# Designing an antibody against a Sphingomonas S4 domain protein

The starting design is an antibody Fv, a heavy and a light variable domain, set against an RNA-binding S4 domain-containing protein from Sphingomonas. All structures and binding effects described here come from computation, not from experiment.

Target: MADSMRLDKFLWFARIVKTRSFAQAMAEQGHLRIDGRPIDRAAAPVRIGNILTFATHRGEVRTIRIEALPVRRGPPTEASACFQDLTPGN

Starting design: VH: EVQLVESGGGLVQPGGSLRLSCAASGFTFSDYYMHWVRQAPGKGLEWVARINTSKGTTRYADSVKGRFTISADTSKNTAYLQMNSLRAEDTAVYYCARTLGKIKVRGDFFAYWGQGTLVTVSS VL: DIQMTQSPSSLSASVGDRVTITCRASQDIEERFVNFLAWYQQKPGKAPKLLIYWGWILQSGVPSRFSGSGSGTDFTLTISSLQPEDFATYYCQQFFSYPLTFGQGTKVEIK

The two are predicted to dock like this:
């Protein structure tokens, strides 16, 4: 079992974004951090336990912890099990 | 196109009252918080009040609690600031402002502002 | 209440200069890698304009020469190459807790 995967694949497989090209754009535009560090590469490795902080196209911010590394873009219930939402609540 | 237009500013004596209006267009009014932010001449920005336009719940800065009332009329897409017992230190340009995200989304920063309306409290 | 302190209060700069403005919060305004900070630009007689939110995210339509950095209590707005239209007053704002509070402003003037 691989211990890491590409950031852009994770975002797409876990249904964080609708397309892989949008995942690549999000990473390359500086709208995402891994464990608080800015990322500018779509291929940056992610691992279970990493905290991703990112902006959505609606101007929202989300914080998630990676719980599993998906091997495909599966149904929503499979995708949602790959992360825990830690976004500060209102 | 999101637009916010304030009105109702003017000259008033200390102890007097004014009601400001903020006419909104270009978005679903009941989806967003509306805020008032003021700026005294030559000074910085001060947050005044917020209303949840759907539920009607409000928050106020301590400097205006008990004197100012924020309200909203969703049928008119308009927020109001009723200002009573006005003081000289209330002299400012009053802006209405809307957040970038909807009520459900945390993020109390202001993507849209009106042009402002001047309130002068002077004897 | 959270006090926001900007420095400098004013600065003079030439077109093409790199400008940095700092903002310090009286307490930590970061939660789980999210910074509750926004930056605004205001020109005389105009309403403020949102530049940056969540500490580093550029608002739509804002030129890429603007950037935000920092975390916790210390934040910086950077203009990489100052343009004529950038002479204005800049404000930071925290939205971690109510009351929402702004820095006192930094005026950027033509040298």
């Amino acid at each position: 079992m691989a211990d890491s995967m590409r950031l852009d694949k994770f975002l797409w497989f876990a249904r964080i974004v609708k397309t892989r090209s949008f995942a690549q754009a999000m990473a390359e535009q500086g709208h995402l951090r891994i464990d608080g560090r800015p990322i500018d590469r779509a291929a940056a490795p992610v691992r279970i336990g990493n905290i991703l902080t990112f902006a959505t196209h609606r101007g929202e911010v989300r914080t998630i912890r990676i719980e599993a590394l998906p091997v495909r873009r599966g149904p929503p219930t499979e995708a949602s099990a790959c992360f825990q939402d830690l976004t500060p609540g209102n | 196109e999101v637009q916010l237009v304030e009105s109702g500013g003017g000259l008033v004596q200390p102890g007097g009252s004014l009601r400001l209006s903020c006419a909104a267009s270009g978005f679903t009014f009941s989806d967003y918080y509306m805020h008032w932010v003021r700026q005294a001449p030559g000074k910085g920005l001060e947050w005044v009040a917020r209303i949840n336009t759907s539920k009607g719940t409000t928050r106020y800065a301590d400097s205006v609690k008990g004197r100012f009332t924020i309200s909203a009329d969703t049928s008119k897409n308009t927020a109001y600031l009723q200002m009573n017992s006005l003081r000289a230190e209330d002299t400012a340009v009053y802006y209405c402002a809307r957040t970038l995200g909807k009520i459900k989304v945390r993020g109390d920063f202001f993507a849209y502002w009106g042009q402002g309306t001047l309130v002068t409290v002077s004897s | 209440d959270i006090q926001m302190t900007q420095s400098p209060s004013s600065l003079s700069a030439s077109v093409g200069d790199r400008v940095t403005i700092t903002c310090r919060a009286s307490q930590d305004i970061e939660e789980r890698f999210v910074n509750f900070l926004a930056w605004y630009q205001q020109k005389p007689g105009k309403a403020p304009k949102l530049l940056i939110y969540w500490g580093w995210i550029l608002q739509s339509g804002v030129p890429s020469r603007f950037s935000g950095s920092g975390s916790g209590t210390d934040f910086t707005l950077t203009i990489s190459s100052l343009q004529p239209e950038d002479f204005a007053t800049y404000y930071c704002q925290q939205f971690f807790s109510y009351p929402l509070t702004f820095g006192q402003g930094t005026k950027v003037e033509i040298k």

Antibody residues carry H: or L: for the heavy or light chain and are numbered sequentially along each. Residues without a prefix, such as H31 or L86, are the target's.

CDR-L1 spans the target's strands and tail. L:F33 rests on D35, G36 and I51, L:R32 hydrogen-bonds to T63 and L86, and L:E31, L:V34 and L:F36 gather around P88. In CDR-L2, L:W54 meets V61, L:W56 covers H31 and R33, and L:I57 touches A55. Framework residue L:Y53 lies against G59, while CDR-H3 reaches G59, E60 and G89.

Each round mutates the template, the best design so far, and is judged against it.

## Round 1: L:I57F

What happens when this CDR-L2 isoleucine becomes phenylalanine? Predicted affinity rises. The isoleucine reached only A55, whereas the ring also lies against H31, T56 and H57, and L:Y53 gains a hydrogen bond to the T56 backbone. A broad, flat side chain seems to cover this patch more fully. L:I57F enters the template.

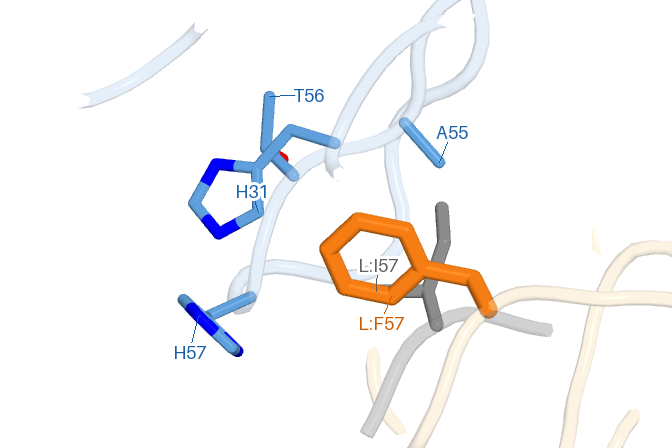
L:I57F beside H31, A55, T56 and H57, with the old side chain gray, the new one orange and target residues blue. In every panel, a dashed line is a polar contact in that particular model; some don't hold up in repeat predictions, and the text doesn't count them.

## Round 2: L:R32G and L:F33K

How does CDR-L1 take a glycine and a lysine? The predicted loss is large. L:R32 bonded to T63 and L86, and L:F33 leaned on I51; the mutant cannot be placed reliably. Glycine loosens a backbone and lysine brings charge to a greasy contact, so either could be responsible.

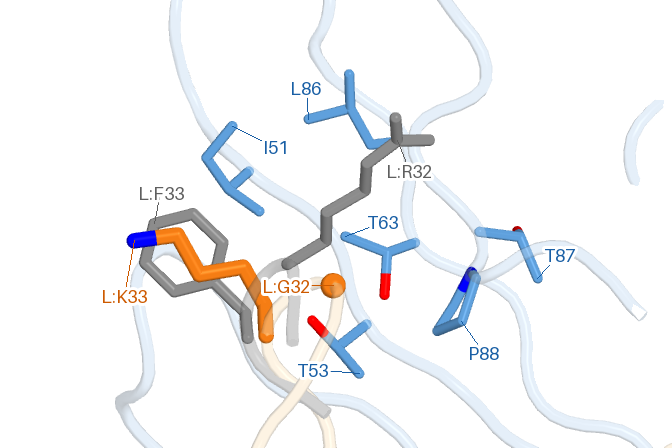
L:R32G and L:F33K near I51, T63, L86 and P88.

## Round 3: H:I103G and H:V105T

What about trimming one CDR-H3 side chain and making another polar? This comes out far behind in the prediction. H:V105 sat against E60, H:I103 had no lasting contact, and no trustworthy pose emerges. Glycine may make the loop too flexible, but the pair does not separate the causes.

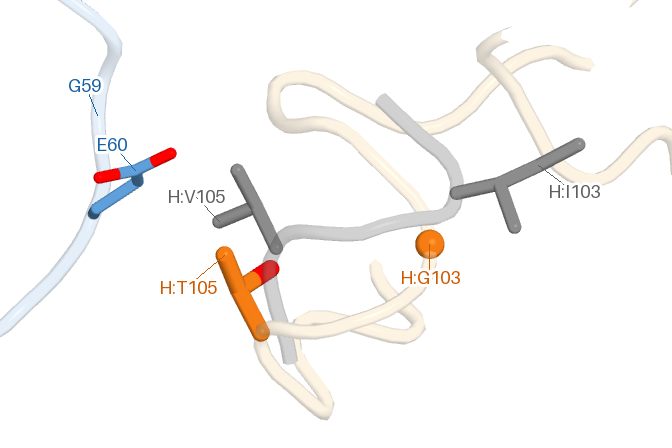
H:I103G and H:V105T near G59 and E60.

## Round 4: H:L100T and H:V105Y

Does CDR-H3 prefer threonine and tyrosine at these sites? The pair is predicted to be severely damaging. H:L100 lay on R58 and G59 and H:V105 on E60, but the new pose is uncertain. Threonine offers less nonpolar surface than leucine, and tyrosine may be too bulky.

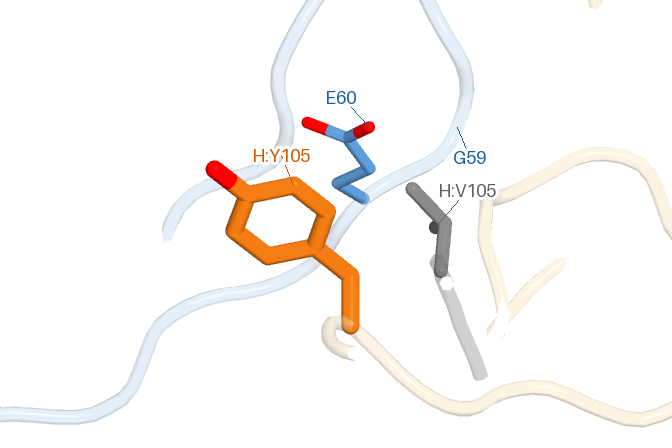
H:V105Y near G59 and E60.

## Round 5: L:V34Y and L:F36L

Can an aromatic ring move along CDR-L1? Predicted affinity falls steeply. Both original residues pressed on P88, with L:V34 also reaching V61, and the model finds no convincing placement without them. Proline stacks well against aromatic rings, so losing phenylalanine may matter, as may crowding by tyrosine.

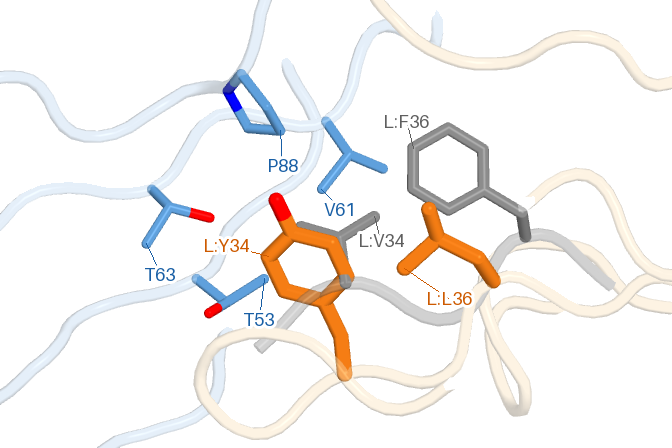
L:V34Y and L:F36L near T53, V61, T63 and P88.

## Round 6: H:G101S, H:K104R and H:V105T

What do three modest CDR-H3 mutations do together? They bring a predicted gain. H:S101 settles on G59, where glycine only grazed R58, and H:F109 joins it. Position 104, previously free, now hydrogen-bonds through its backbone to N90, while H:T105 merely brushes the E60 that valine leaned on.

The loop seems better seated, though no single mutation can claim the credit. All three are kept, including the threonine from round 3.

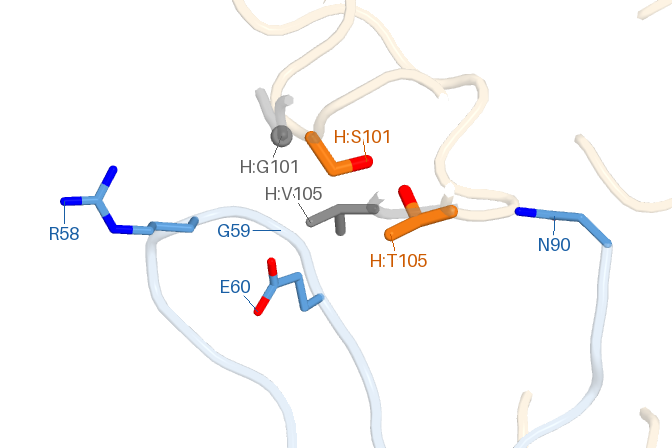
H:G101S and H:V105T near R58, G59, E60 and N90.

## Round 7: L:R32N and L:L58N

How does an asparagine in each of CDR-L1 and CDR-L2 fare? It is predicted to diminish binding sharply. L:N32 only skims T63 and L86, without the hydrogen bonds made by L:R32, and position 58 gives up a faint touch on H57. H:S101 and H:F109 also leave G59, suggesting a disturbance well beyond the mutated sites.

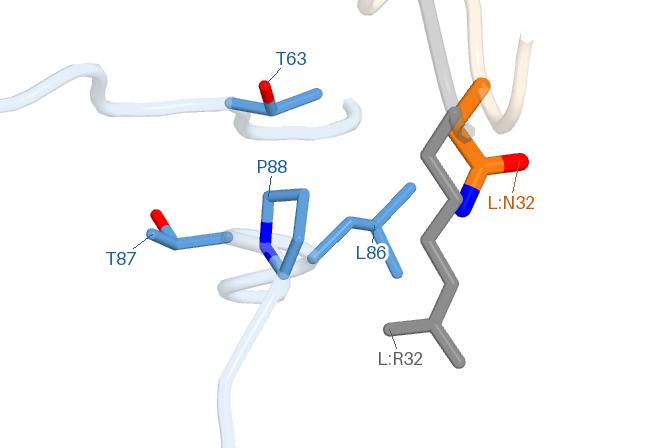
L:R32N near T63, L86, T87 and P88.

## Round 8: L:E31I and L:R32N

What if two adjacent CDR-L1 charges go? The design falls far behind in the prediction. L:I31 misses P88, which the glutamate touched. L:N32 still rests on L86 but makes neither hydrogen bond, and L:V34 slips off V61. The loop appears to lose its alignment.

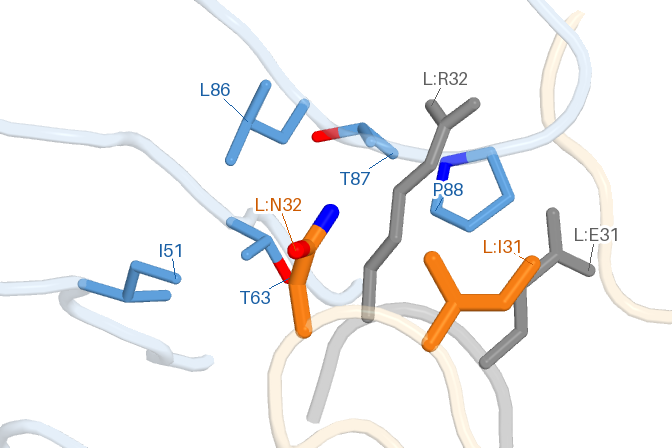
L:E31I and L:R32N near I51, T63, L86 and P88.

## Round 9: L:R32N and L:F96K

And the same asparagine with a lysine in CDR-L3? The result is a heavy predicted loss. No dependable pose remains to compare with the bonds from L:R32 to T63 and L86. L:F96 had no steady hold on the target, so any harm from replacing it may be indirect.

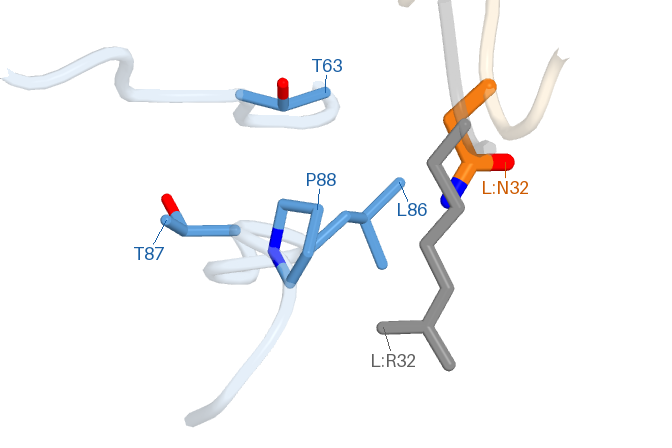
L:R32N near T63, L86, T87 and P88.

## Round 10: L:R32N

What does the asparagine do alone? Predicted affinity drops a long way. Position 32 trades T63 and L86 for I51, and the antibody shifts. H:R106 picks up P88, but H:L100 leaves R58, and H:S101 and H:F109 leave G59. In this template, the mutation is enough to unseat the pose.

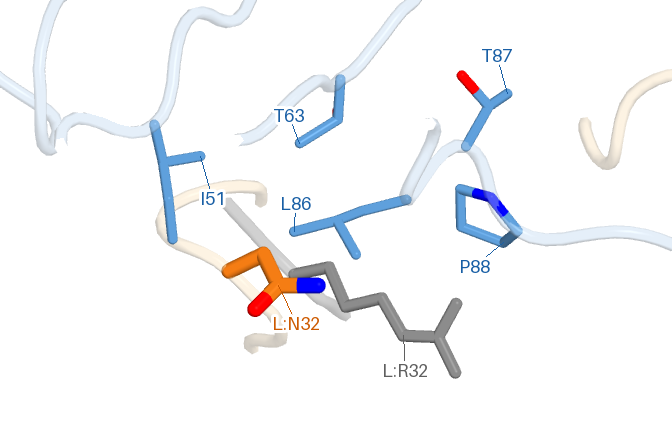
L:R32N near I51, T63, L86 and P88.

## Round 11: L:E31V and L:W56L

Will two aliphatic side chains serve in the light chain? They are predicted to be highly damaging. L:E31 touched P88, and L:W56 spread over H31, R33 and F54; the mutant has no well-defined pose. Leucine cannot offer histidine and arginine a flat face as tryptophan does, although the valine may contribute too.

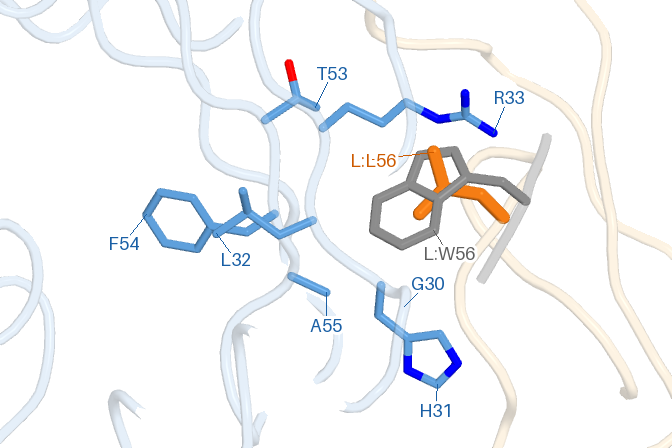
L:W56L near H31, R33, F54 and A55.

## Round 12: H:F109Y, L:Y53W and L:S60G

How do two larger rings and a glycine fare? There is a large predicted loss, with no reliable placement. Both original rings lay on G59, L:Y53 also bonded to the T56 backbone, and L:S60 grazed H57. Tryptophan lacks the tyrosine hydroxyl and needs more room, one plausible cause among several.

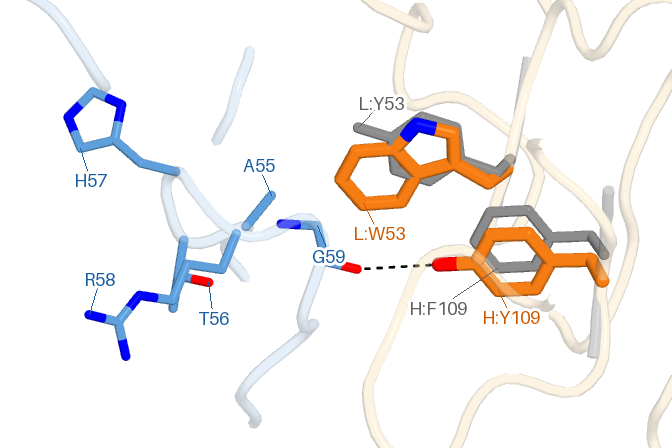
L:Y53W and H:F109Y near T56, H57, R58 and G59.

## Round 13: L:F33L and L:Y53K

What if two light-chain rings become leucine and lysine? The pair comes out behind in the prediction. L:L33 keeps D35 and I51 but loses G36, and L:K53 holds neither T56 nor G59. L:F57 also slides off T56 and H57, while H:K102 ends up near the like-charged R58. Weaker packing and repulsion could both play a part.

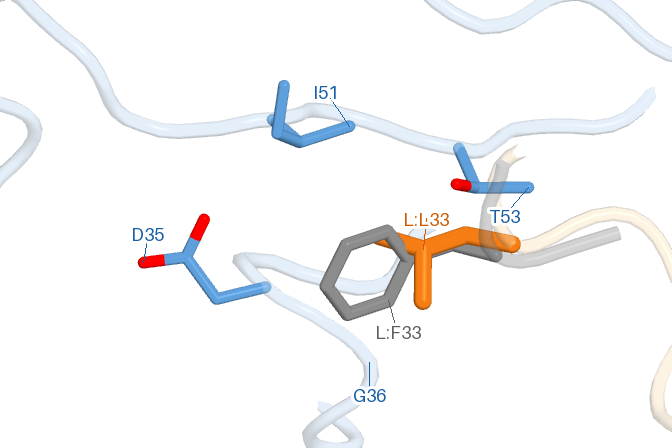
L:F33L near D35, G36, I51 and T53.

## Round 14: L:E31I and L:N35Q

How do isoleucine and glutamine combine in CDR-L1? They are predicted to boost binding. Unlike in round 8, L:I31 stays on P88, a nonpolar ring that plausibly suits it better than glutamate. The longer L:Q35 just reaches R33, where asparagine had no steady partner, and L:V34 adds T63. Their shares cannot be separated, and both join the template.

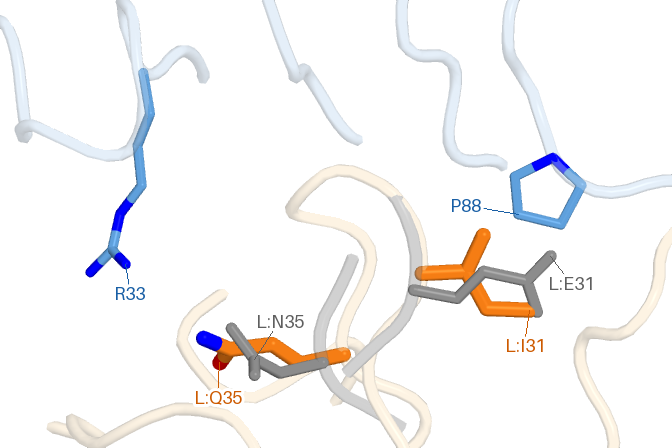
L:E31I and L:N35Q near R33 and P88.

## Round 15: L:R32N and L:F96K

What does the round 9 pair do on the updated template? Predicted affinity again falls sharply. This time L:N32 preserves the hydrogen bonds to T63 and L86, though not the packing on L86, and position 96 stays clear of the target. H:F109 loses G59, and L:S60 loses a hydrogen bond to H57. The lysine may unsettle the antibody's own loops, but the contacts do not establish that.

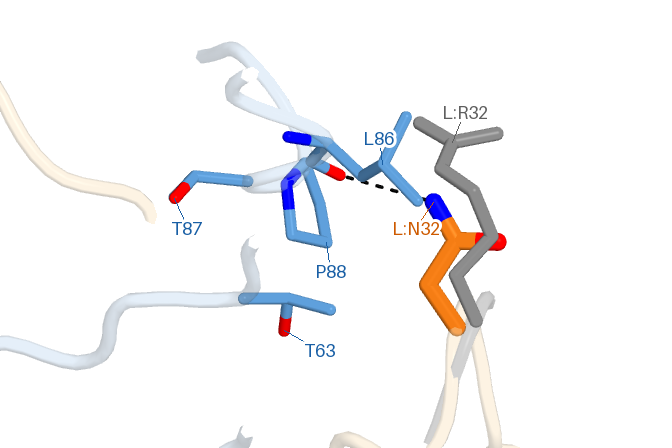
L:R32N near T63, L86, T87 and P88.

## Round 16: H:I103W and H:F109R

Does CDR-H3 accept tryptophan and arginine? The prediction puts this far behind. H:R109 swaps packing on G59 for a hydrogen bond to its backbone, and position 103 loses a slight touch on N90. H:L100 and H:S101 come off R58 and G59, and L:Y53 loses its bond to T56. The new bond apparently cannot repay that disruption.

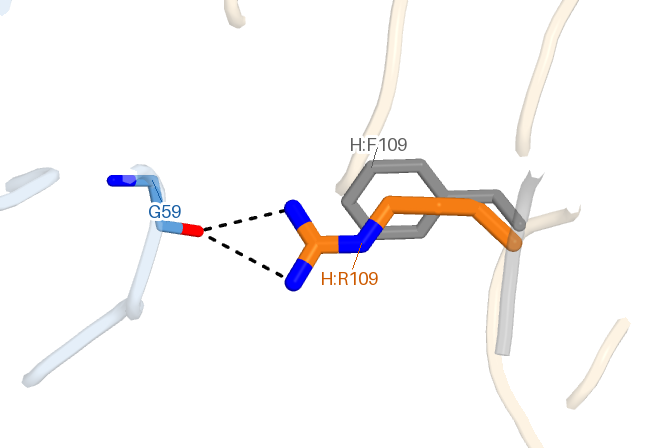
H:F109R near G59.

## Round 17: L:W54Y and L:W56F

Can smaller rings stand in for the CDR-L2 tryptophans? The outcome is a predicted loss. L:Y54 keeps V61 but lacks the hydrogen bond that tryptophan now makes to the G59 backbone. L:F56 keeps R33 but not H31, and CDR-H3 loosens around R58 and G59. Tryptophan's breadth and its ring NH both seem useful here.

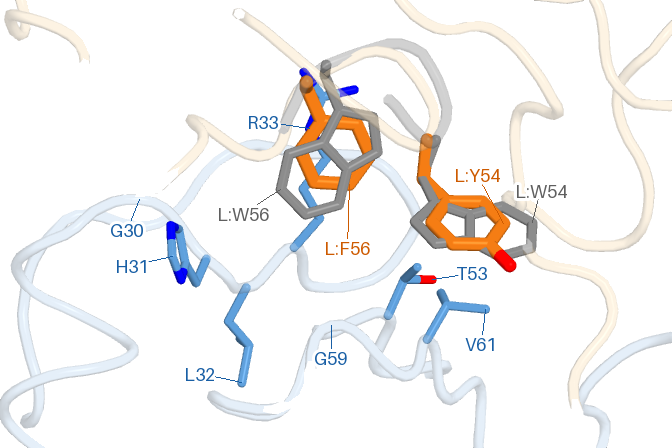
L:W54Y and L:W56F near H31, R33, G59 and V61.

## Round 18: H:K102L and L:R32N

What happens when the CDR-L1 asparagine comes with a CDR-H3 leucine? The pair is predicted to be advantageous, and both are kept. L:N32 reproduces the hydrogen bonds to T63 and L86 and the packing on L86. Neither lysine nor leucine at H:102 has a steady contact, so the contacts leave the gain unexplained.

Removing a positive charge that can approach R58 might help, and the round 14 mutations may let the loop accommodate asparagine. Neither idea is tested separately.

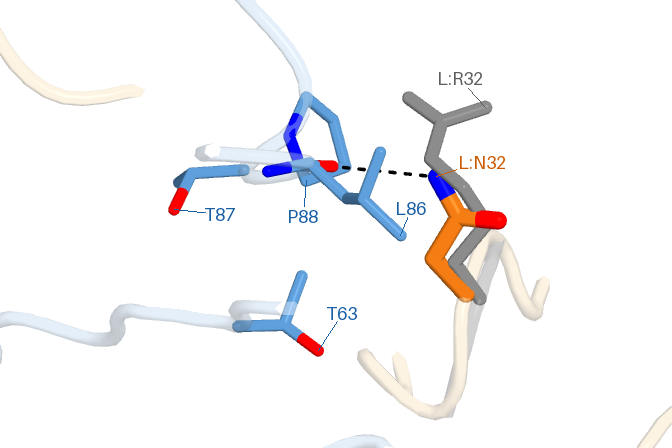
L:R32N near T63, L86, T87 and P88.

## The resulting design

The round 18 design is the best overall, far ahead of the start in the prediction and with a confidently modelled interface. It carries H:G101S, H:K102L, H:K104R, H:V105T, L:E31I, L:R32N, L:N35Q and L:I57F.

Final design: VH: EVQLVESGGGLVQPGGSLRLSCAASGFTFSDYYMHWVRQAPGKGLEWVARINTSKGTTRYADSVKGRFTISADTSKNTAYLQMNSLRAEDTAVYYCARTLSLIRTRGDFFAYWGQGTLVTVSS VL: DIQMTQSPSSLSASVGDRVTITCRASQDIEINFVQFLAWYQQKPGKAPKLLIYWGWFLQSGVPSRFSGSGSGTDFTLTISSLQPEDFATYYCQQFFSYPLTFGQGTKVEIK

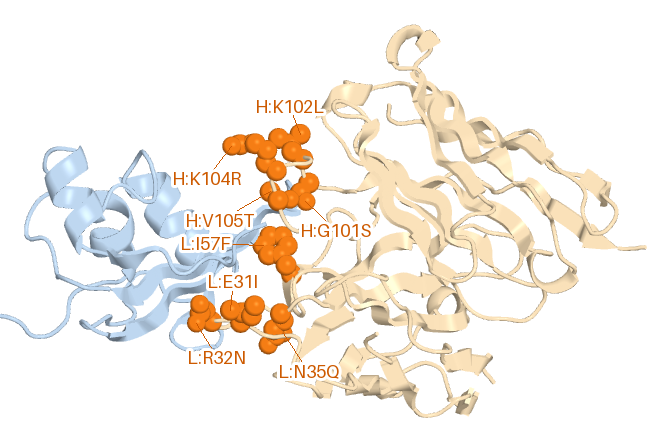
The whole final complex, with the target pale blue, the binder pale orange and side chains that differ from the start as orange spheres.

## What this target wants

The predictions favor broad aromatic cover from the light chain. The clearest case, because it is isolated, is phenylalanine at L:57 over H31, A55, T56 and H57. Grouped mutations also support tryptophan at L:56 on H31 and R33, tryptophan at L:54 on V61, tyrosine at L:53 bonding to T56, and phenylalanine at L:33 on D35, G36 and I51.

Around P88, they favor nonpolar side chains: L:I31, L:V34 and L:F36. Position L:32 should bond through its backbone to T63, bond to the backbone of L86 and pack against that residue. Arginine does this in several templates, whereas asparagine comes out ahead only in the final combination.

From CDR-H3, they favor H:L100, a small H:S101 and an aromatic H:F109 close against the turn at R58 and G59, with H:R104 and H:R106 holding the tail at G89 and N90, largely through backbone hydrogen bonds.

The predictions argue against shrinking the contacting rings, replacing them with charged residues or adding glycine to the binding loops, although these changes all come in combinations. Above all, they disfavor pulling CDR-H3 off G59, a feature shared by many of the weaker designs.